# Nanobody variants against a mycobacterial FAD binding domain-containing protein

The target is a FAD binding domain-containing protein from Mycobacterium.

Target sequence: MPHVWVRDGVSTFDLIGGEFTVLSGDERWCAAAASASIAAHRIDGDEWAAVTGLSPEGALLIRPDDFVGWRVEKLPADPEGELRQVLSTILAQAGDTSR

Starting nanobody, numbered sequentially along the chain: QVQLVESGGGSVQAGGSLRLSCAASGVGAIILREGWFRQAPGKQREFVAAIEVSGGTTYYADSVKGRFTITRDNAKNTMYLQMDSLKPEDTAVYYCNARAFTAEERIVNYWGQGTQVTVSS

Computed backbone of the complex, before any changes:
């Protein structure tokens, strides 16, 4: 099915994909993502854990092509800083950037 | 994998109401967001409404705000679109969509086969 753009004043690009997204059952990952201007979905429960294999403090970073780009099993001391570093590594290998 | 089945389409006079349903089924996938899109003859498919499974945040196209309401019944794994004050320009095939995280470690967009809504003046 082809992609559809909505022109009626609703920003829907985030609804179909095409951006980095953090998925986690831990709200601290979601807050860290928000602070880094990365979209986030909080999701938890037994089915989520079974499908992903994530620990309760784990997270996934989803690339704009909807594949997993990074996985972590524990919440680090500075989750926002780690997200920024991982994103920089994924995006800017050829372009080396300062943070 | 996720299978989506729409129902509730039909014909109605302008000013009338319809309620569309989208029943989701499948295993090994976690639905993150669901929505409705529509396509009228000779036009591109356009966004109508969406709902995030976590938190229940809703989004609407400007053309339907105040007339359409999206809801989700988590116990039935079913999404609804209540369409009130229907106009001839709402005539289209309505498709449900789900974005789901799968066991293959990716997000996939799933689409229903569509249900026809016809609004006569």
């Amino acid at each position: 099915m082809p992609h559809v753009w909505v022109r009626d004043g609703v920003s829907t690009f985030d609804l179909i994909g095409g951006e980095f997204t953090v998925l986690s059952g831990d709200e601290r990952w979601c807050a860290a993502a928000a602070s880094a201007s990365i979209a986030a979905h909080r999701i938890d429960g037994d089915e989520w854990a079974a499908v992903t294999g994530l620990s309760p403090e784990g997270a996934l970073l989803i690339r704009p092509d909807d594949f997993v780009g990074w996985r972590v099993e524990k919440l680090p001391a500075d989750p926002e800083g780690e997200l920024r570093q991982v994103l920089s590594t994924i995006l800017a290998q050829a372009g080396d950037t300062s943070r | 994998q996720v299978q989506l089945v729409e129902s509730g389409g039909g014909s109605v006079q302008a000013g009338g109401s319809l309620r569309l349903s989208c029943a989701a089924s499948g295993v090994g996938a976690i639905i993150l967001r669901e929505g409705w899109f529509r396509q009228a003859p000779g036009k591109q498919r356009e966004f109508v409404a969406a709902i995030e499974v976590s938190g229940g945040t809703t989004y609407y196209a400007d053309s339907v705000k105040g007339r359409f309401t999206i809801t989700r019944d988590n116990a039935k794994n079913t999404m609804y679109l209540q369409m009130d004050s229907l106009k001839p320009e709402d005539t289209a095939v309505y498709y449900c969509n789900a974005r789901a995280f799968t066991a293959e470690e990716r997000i996939v967009n799933y689409w229903g086969q569509g249900t026809q809504v016809t609004v006569s003046s």

All structures and binding changes here are computational predictions, not experimental observations.

## Y59F

The binder's Y59, in CDR2, rests against target L15. True or false: Y59F strengthens binding.

Prediction: False; binding is essentially unchanged. F59 makes no lasting contact, suggesting that the original one adds little. The starting sequence remains the working design.

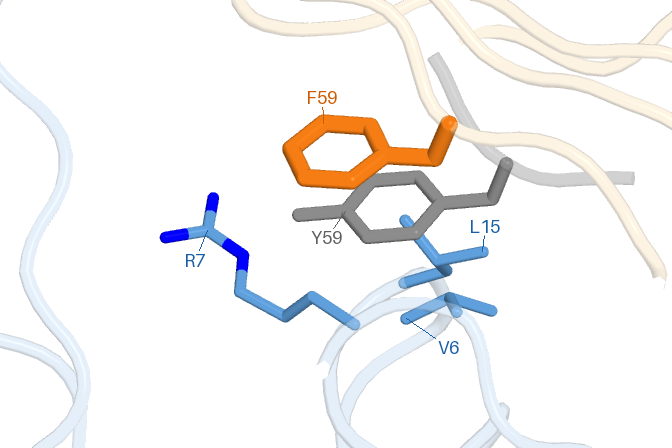
Y59F near target V6, R7 and L15, with the old side chain gray, the new one orange and target residues blue. The close-ups each come from a single predicted structure, whose polar contacts are dashed; the text follows the consensus of the predictions, so the two can differ.

## R33Y

In CDR1, R33 hydrogen-bonds to target H41 and the backbone of D14 and L15, and leans on L15. Does R33Y improve on the working design?

Prediction: No, binding is on a par. Y33 loses those hydrogen bonds but lies against target L15 and H41, which may compensate. R33 stays.

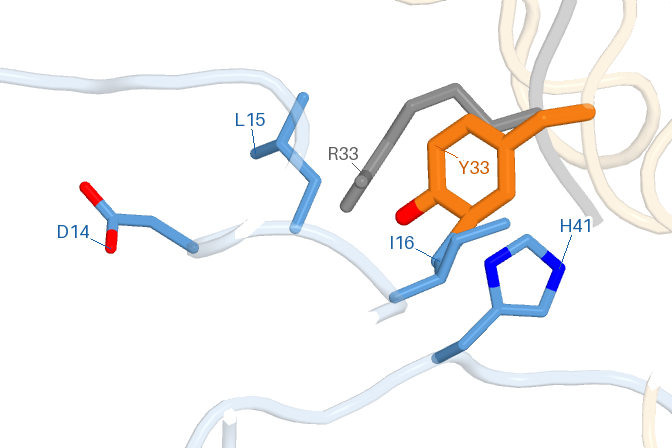
R33Y with target D14, L15, I16 and H41.

## E52D

E52, in CDR2, only grazes target H41. Claim: the E52D variant and the working design bind about equally. True or false?

Prediction: False; the variant binds better. The shorter D52 keeps the negative charge and still just brushes H41, while binder E105 loses a backbone hydrogen bond to target V68. These contacts do not explain the gain. E52D joins the working design.

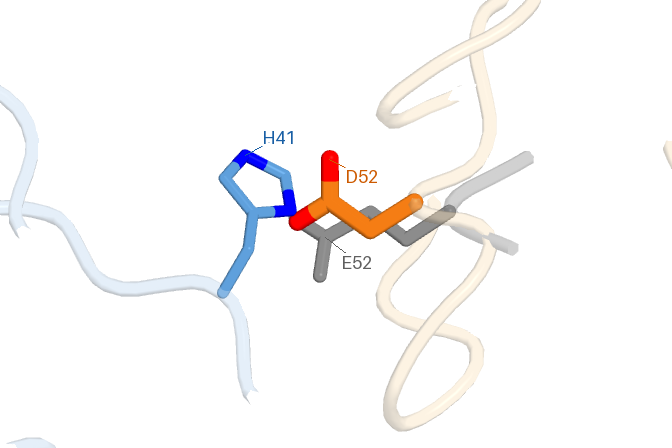
E52D beside target H41.

## I107M

I107, in CDR3, sits against target I62 and D66, with a backbone-to-backbone hydrogen bond to D66. True or false: I107M strengthens binding.

Prediction: True, binding improves. M107 keeps the same contacts, and its flexible, unbranched chain may fit them more comfortably. Elsewhere, the backbone of binder L32 gains a hydrogen bond to target H41, and binder S54 loses one to target R42. The working design now carries E52D and I107M.

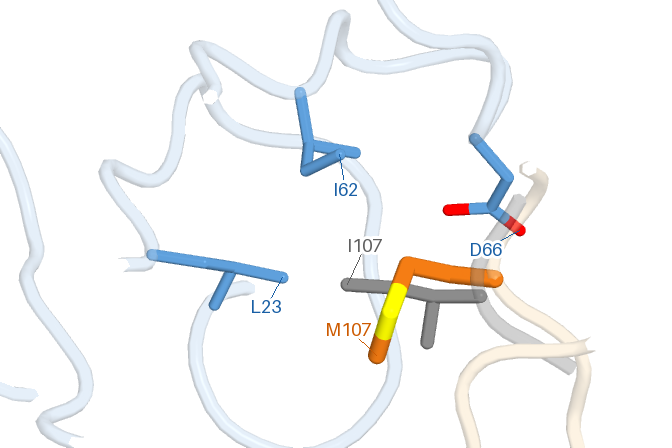
I107M with target L23, I62 and D66.

## R99K

R99, in CDR3, lies against target I16, hydrogen-bonds to its backbone and forms a salt bridge with target D66. Does R99K improve binding?

Prediction: No, binding declines. K99 gives up those contacts, meeting target F13, L15 and the D14 backbone instead. Positive charge alone seems insufficient: arginine's broad guanidinium group can probably engage I16 and D66 together, as lysine's single amine does not.

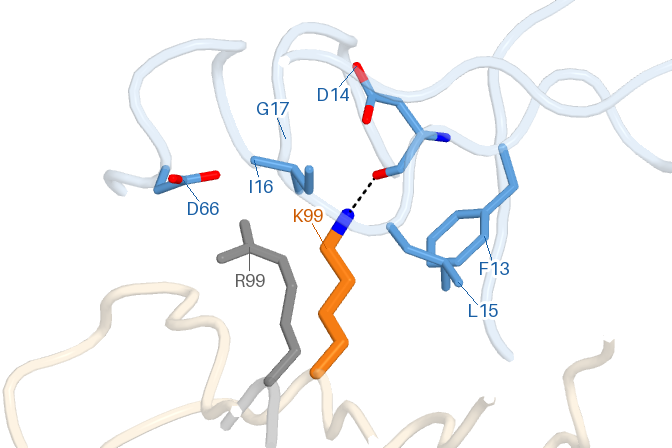
R99K with target F13, D14, L15, I16, G17 and D66.

## N97M

N97, at the base of CDR3, has only a glancing contact with target I16. Claim: N97M binds about as well as the working design. True or false?

Prediction: True, about equally. M97 merely skims target L15 and I16, so it probably buries too little surface to matter. N97 stays.

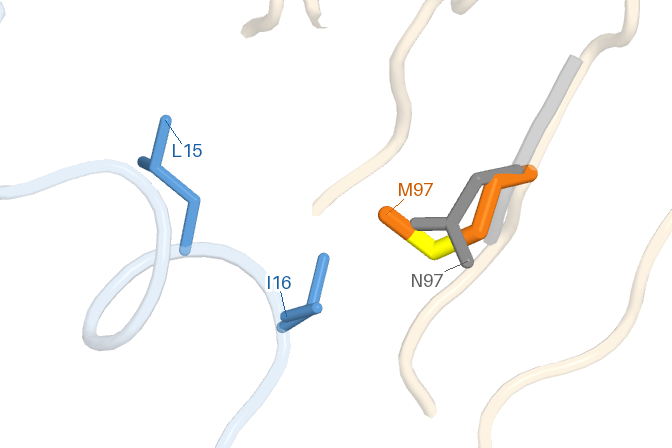
N97M near target L15 and I16.

## Y59V

In the working design, Y59 now touches target R7, V10 and L15. True or false: Y59V strengthens binding.

Prediction: False; binding is essentially unchanged. The small V59 has no consistent contact with the target. As with phenylalanine, the loss appears affordable, so Y59 stays but looks dispensable.

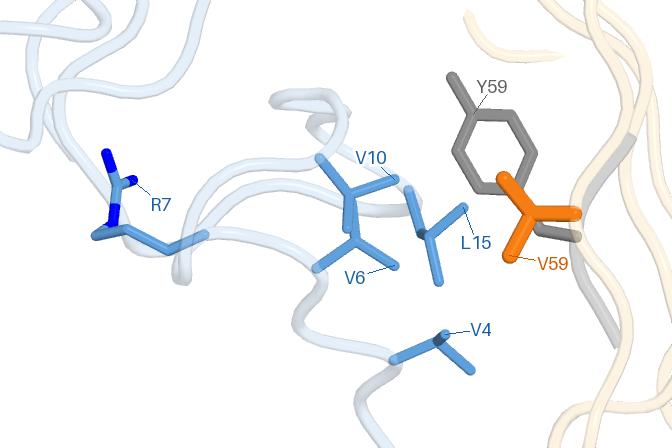
Y59V near target V4, V6, R7, V10 and L15.

## N109W

N109, in CDR3, nestles against target I16 and hydrogen-bonds to its backbone. Does N109W improve on the working design?

Prediction: No, binding declines. W109 leaves I16 for target P2, and the binder's framework residues F37 and F47 lose contacts with target M1, I16 and V6. The bulky ring likely fits poorly where a small amide supplied a hydrogen bond.

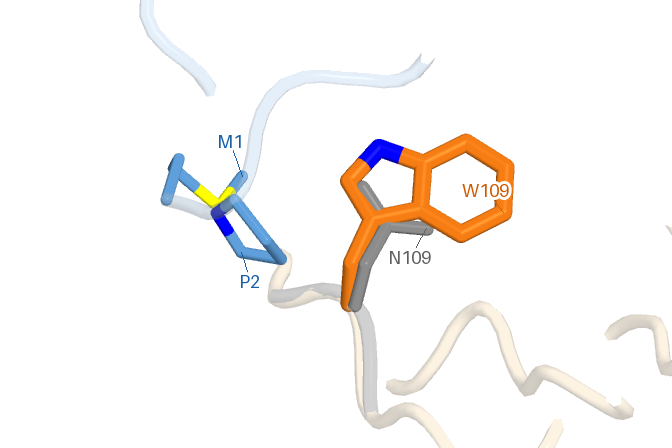
N109W with target M1 and P2, the old binder laid onto the new pose.

## R33Y alongside D52 and M107

R33 now hydrogen-bonds to the target's D14 backbone and rests on L15 and H41. Claim: on this background, R33Y and the working design bind about equally. True or false?

Prediction: False; the variant binds worse. Y33 touches and hydrogen-bonds to H41 but misses D14 and L15. The earlier tyrosine kept L15, which may explain the difference. A change tolerated in one design can be costly in another.

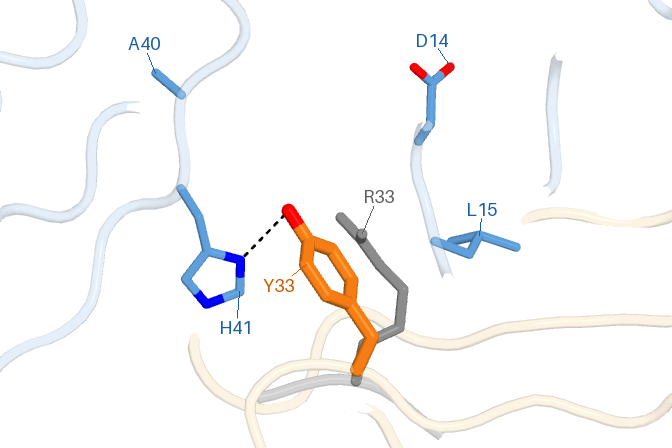
R33Y with target D14, L15, A40 and H41.

## F101Y

F101, in CDR3, occupies a largely hydrophobic patch formed by target W48, V51, T52, L60 and V68. True or false: F101Y strengthens binding.

Prediction: False; binding is essentially unchanged. Y101 meets the same residues, and its hydroxyl finds no hydrogen-bond partner on the target. The shared ring probably does the work, and F101 stays.

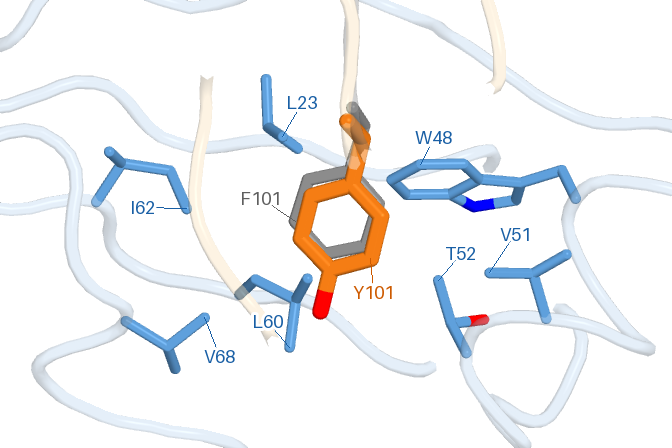
F101Y among target W48, V51, T52, L60 and V68.

## R99H

The binder's R99 links target I16 and D66. Does R99H improve binding?

Prediction: No, binding declines. H99 still touches I16, but hydrogen-bonds to the target's L15 backbone instead and makes no salt bridge. Histidine is shorter and mostly uncharged, so it is probably a poor partner for D66.

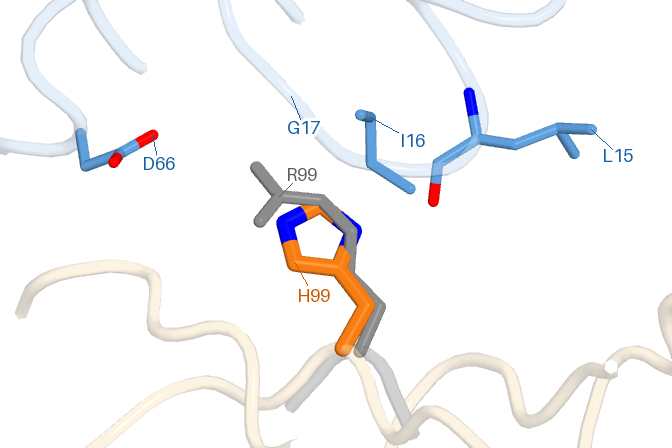
R99H with target L15, I16, G17 and D66.

## R99Y

Here tyrosine replaces the arginine that holds the target's I16 backbone and D66. Claim: R99Y and the working design bind about equally. True or false?

Prediction: False; the variant binds worse. Y99 lies against target I16 and G17 with neither polar link. Lysine, histidine and tyrosine all lose the D66 salt bridge and the I16 hydrogen bond, a likely common cause. R99 stays.

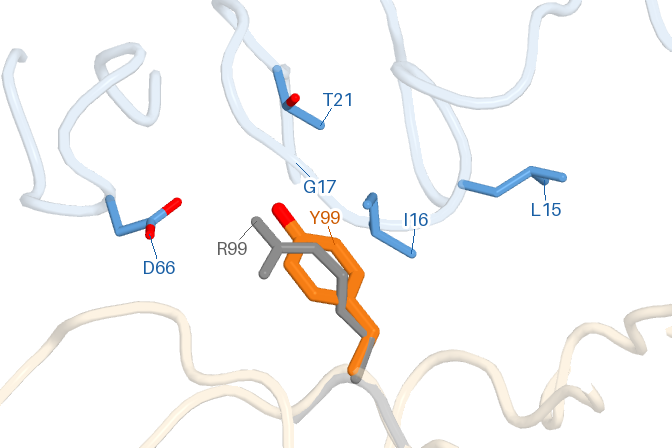
R99Y with target L15, I16, G17, T21 and D66.

## I30L

I30, in CDR1, rests on E47, W48 and V51 of a target helix. True or false: I30L strengthens binding.

Prediction: False; binding is essentially unchanged. L30 keeps E47 and W48 but not V51, and binder L32 loses its contacts with target L23 and H41. The contacts do not show why these losses are tolerated. I30 stays.

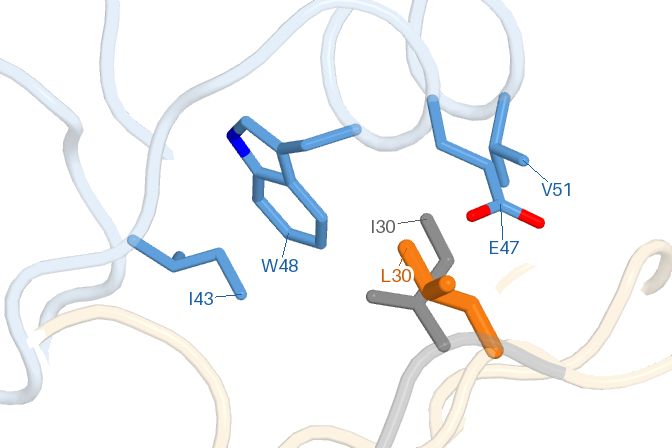
I30L with target I43, E47, W48 and V51.

## E105A

E105, in CDR3, forms a salt bridge with target R71. Does E105A improve on the working design?

Prediction: No, binding is on a par. A105 has no salt bridge and only brushes target V68. Charged pairs can contribute little when water competes for them, which may apply here. E105 stays.

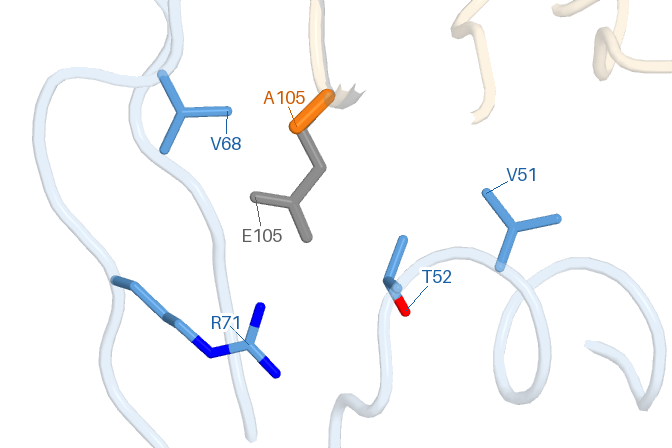
E105A near target V51, T52, V68 and R71.

## R33L

The binder's R33 spans the target's D14 backbone, L15 and H41. Claim: R33L and the working design bind about equally. True or false?

Prediction: False; the variant binds far worse. L33 holds no contact, the nanobody settles in a different position, and binder L32 loses its hydrogen bond to target H41. Arginine and tyrosine both reach H41, so leucine probably lacks the length or polar tip to anchor this loop.

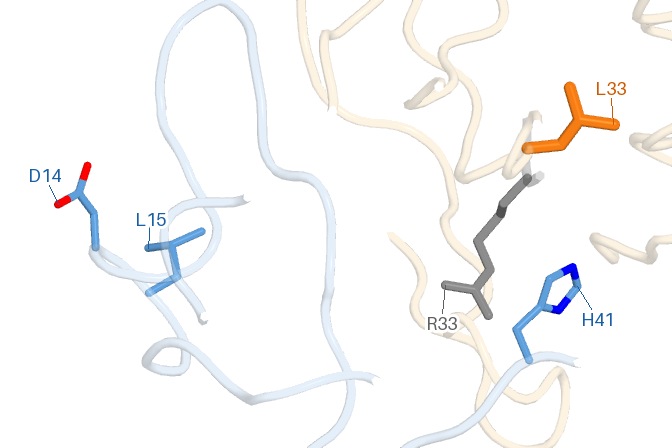
R33L with target D14, L15 and H41.

## L32V

L32, in CDR1, touches target L23, H41 and I43, and its backbone hydrogen-bonds to H41. True or false: L32V strengthens binding.

Prediction: False; binding gets weaker. V32 keeps H41 and I43 but falls short of L23. That lost hydrophobic contact may contribute, though I30L also loses it with no clear cost. A new hydrogen bond from binder D52 to target H41 does not rescue the variant.

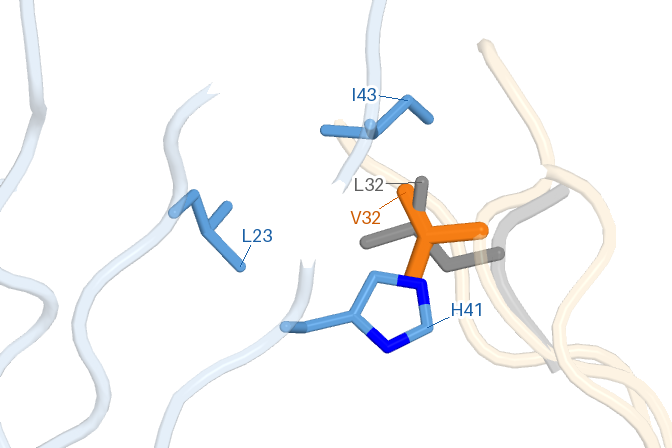
L32V with target L23, H41 and I43.

## E105D

This change shortens the acidic side chain that pairs with target R71. Does E105D improve binding?

Prediction: No, binding is on a par. D105 keeps the salt bridge, touches target V68 and adds a backbone-to-backbone hydrogen bond with it. Together with E105A, this suggests the side chain matters little, and E105 stays.

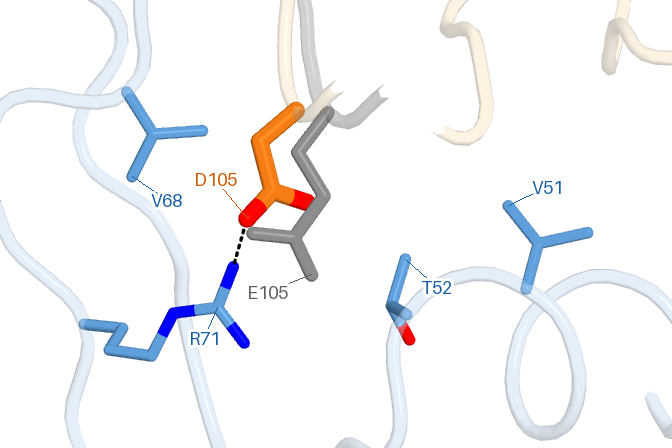
E105D near target V51, T52, V68 and R71.

## N109D

The amide of binder N109 hydrogen-bonds to the backbone of target I16. Claim: N109D and the working design bind about equally. True or false?

Prediction: False; the variant binds worse. D109 loses I16 and puts a negative charge near target D66. Aspartate is similar in size but cannot donate a side-chain hydrogen bond, and repulsion likely adds to the cost. N109 stays.

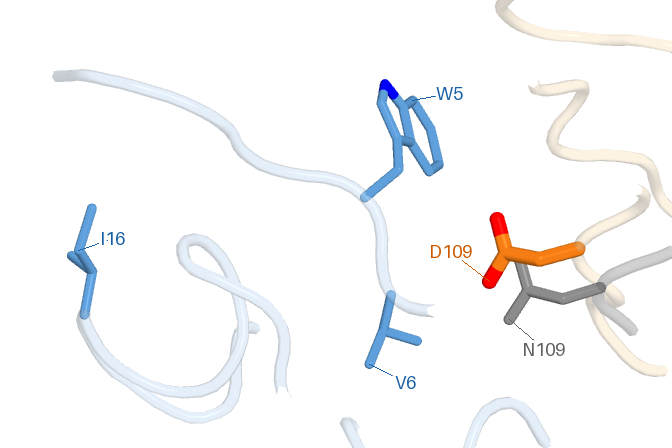
N109D near target W5, V6 and I16.

## T58V

T58, in CDR2, hydrogen-bonds through its backbone to target R7. True or false: T58V strengthens binding.

Prediction: False; binding is essentially unchanged. V58 keeps that bond, which presumably has no need of threonine's hydroxyl. T58 stays.

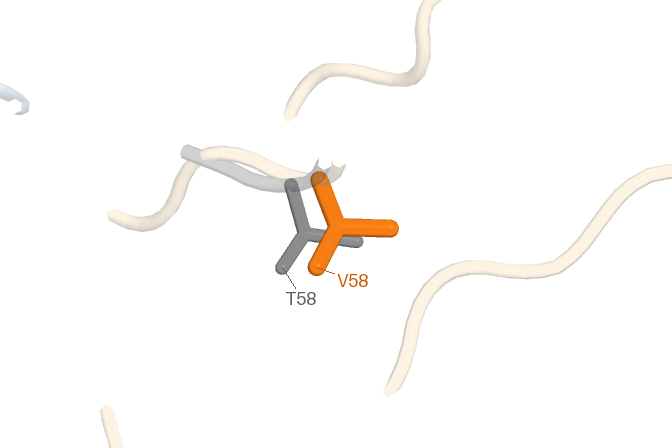
T58V, with no target residue close enough to be drawn.

## The resulting design

The best design carries E52D and I107M. It is predicted to bind far better than the starting nanobody, with moderate confidence in the modelled interface.

Final sequence: QVQLVESGGGSVQAGGSLRLSCAASGVGAIILREGWFRQAPGKQREFVAAIDVSGGTTYYADSVKGRFTITRDNAKNTMYLQMDSLKPEDTAVYYCNARAFTAEERMVNYWGQGTQVTVSS

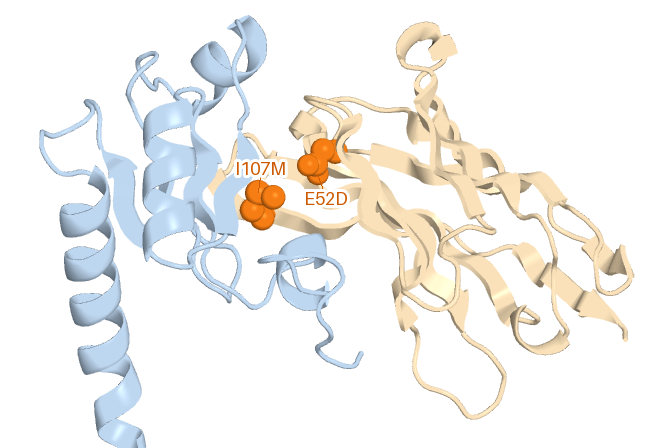
The whole final complex, with the target pale blue, the binder pale orange and the side chains that differ from the start as orange spheres.

## What this target wants from a binder

The predictions favor precise polar contacts around the target's D14 to I16 stretch. Arginine at binder position 33 spans the D14 backbone and H41, arginine at 99 joins the I16 backbone to D66, and asparagine at 109 also holds I16.

Around these anchors, they favor leucine at 32 against target L23, H41 and I43, methionine at 107 against I62 and D66, and either phenylalanine or tyrosine at 101 in the W48 patch. Aspartate is preferred to glutamate at 52, for reasons that remain unclear. The framework's F37 and F47 also contact the target but are untested. Binder positions 30, 58, 59, 97 and 105 tolerate the changes tried, with no predicted gain.

The changes to avoid, by these predictions, are replacing R33, especially with leucine, replacing R99 even with lysine, shortening L32, and putting a bulky ring or a negative charge at 109.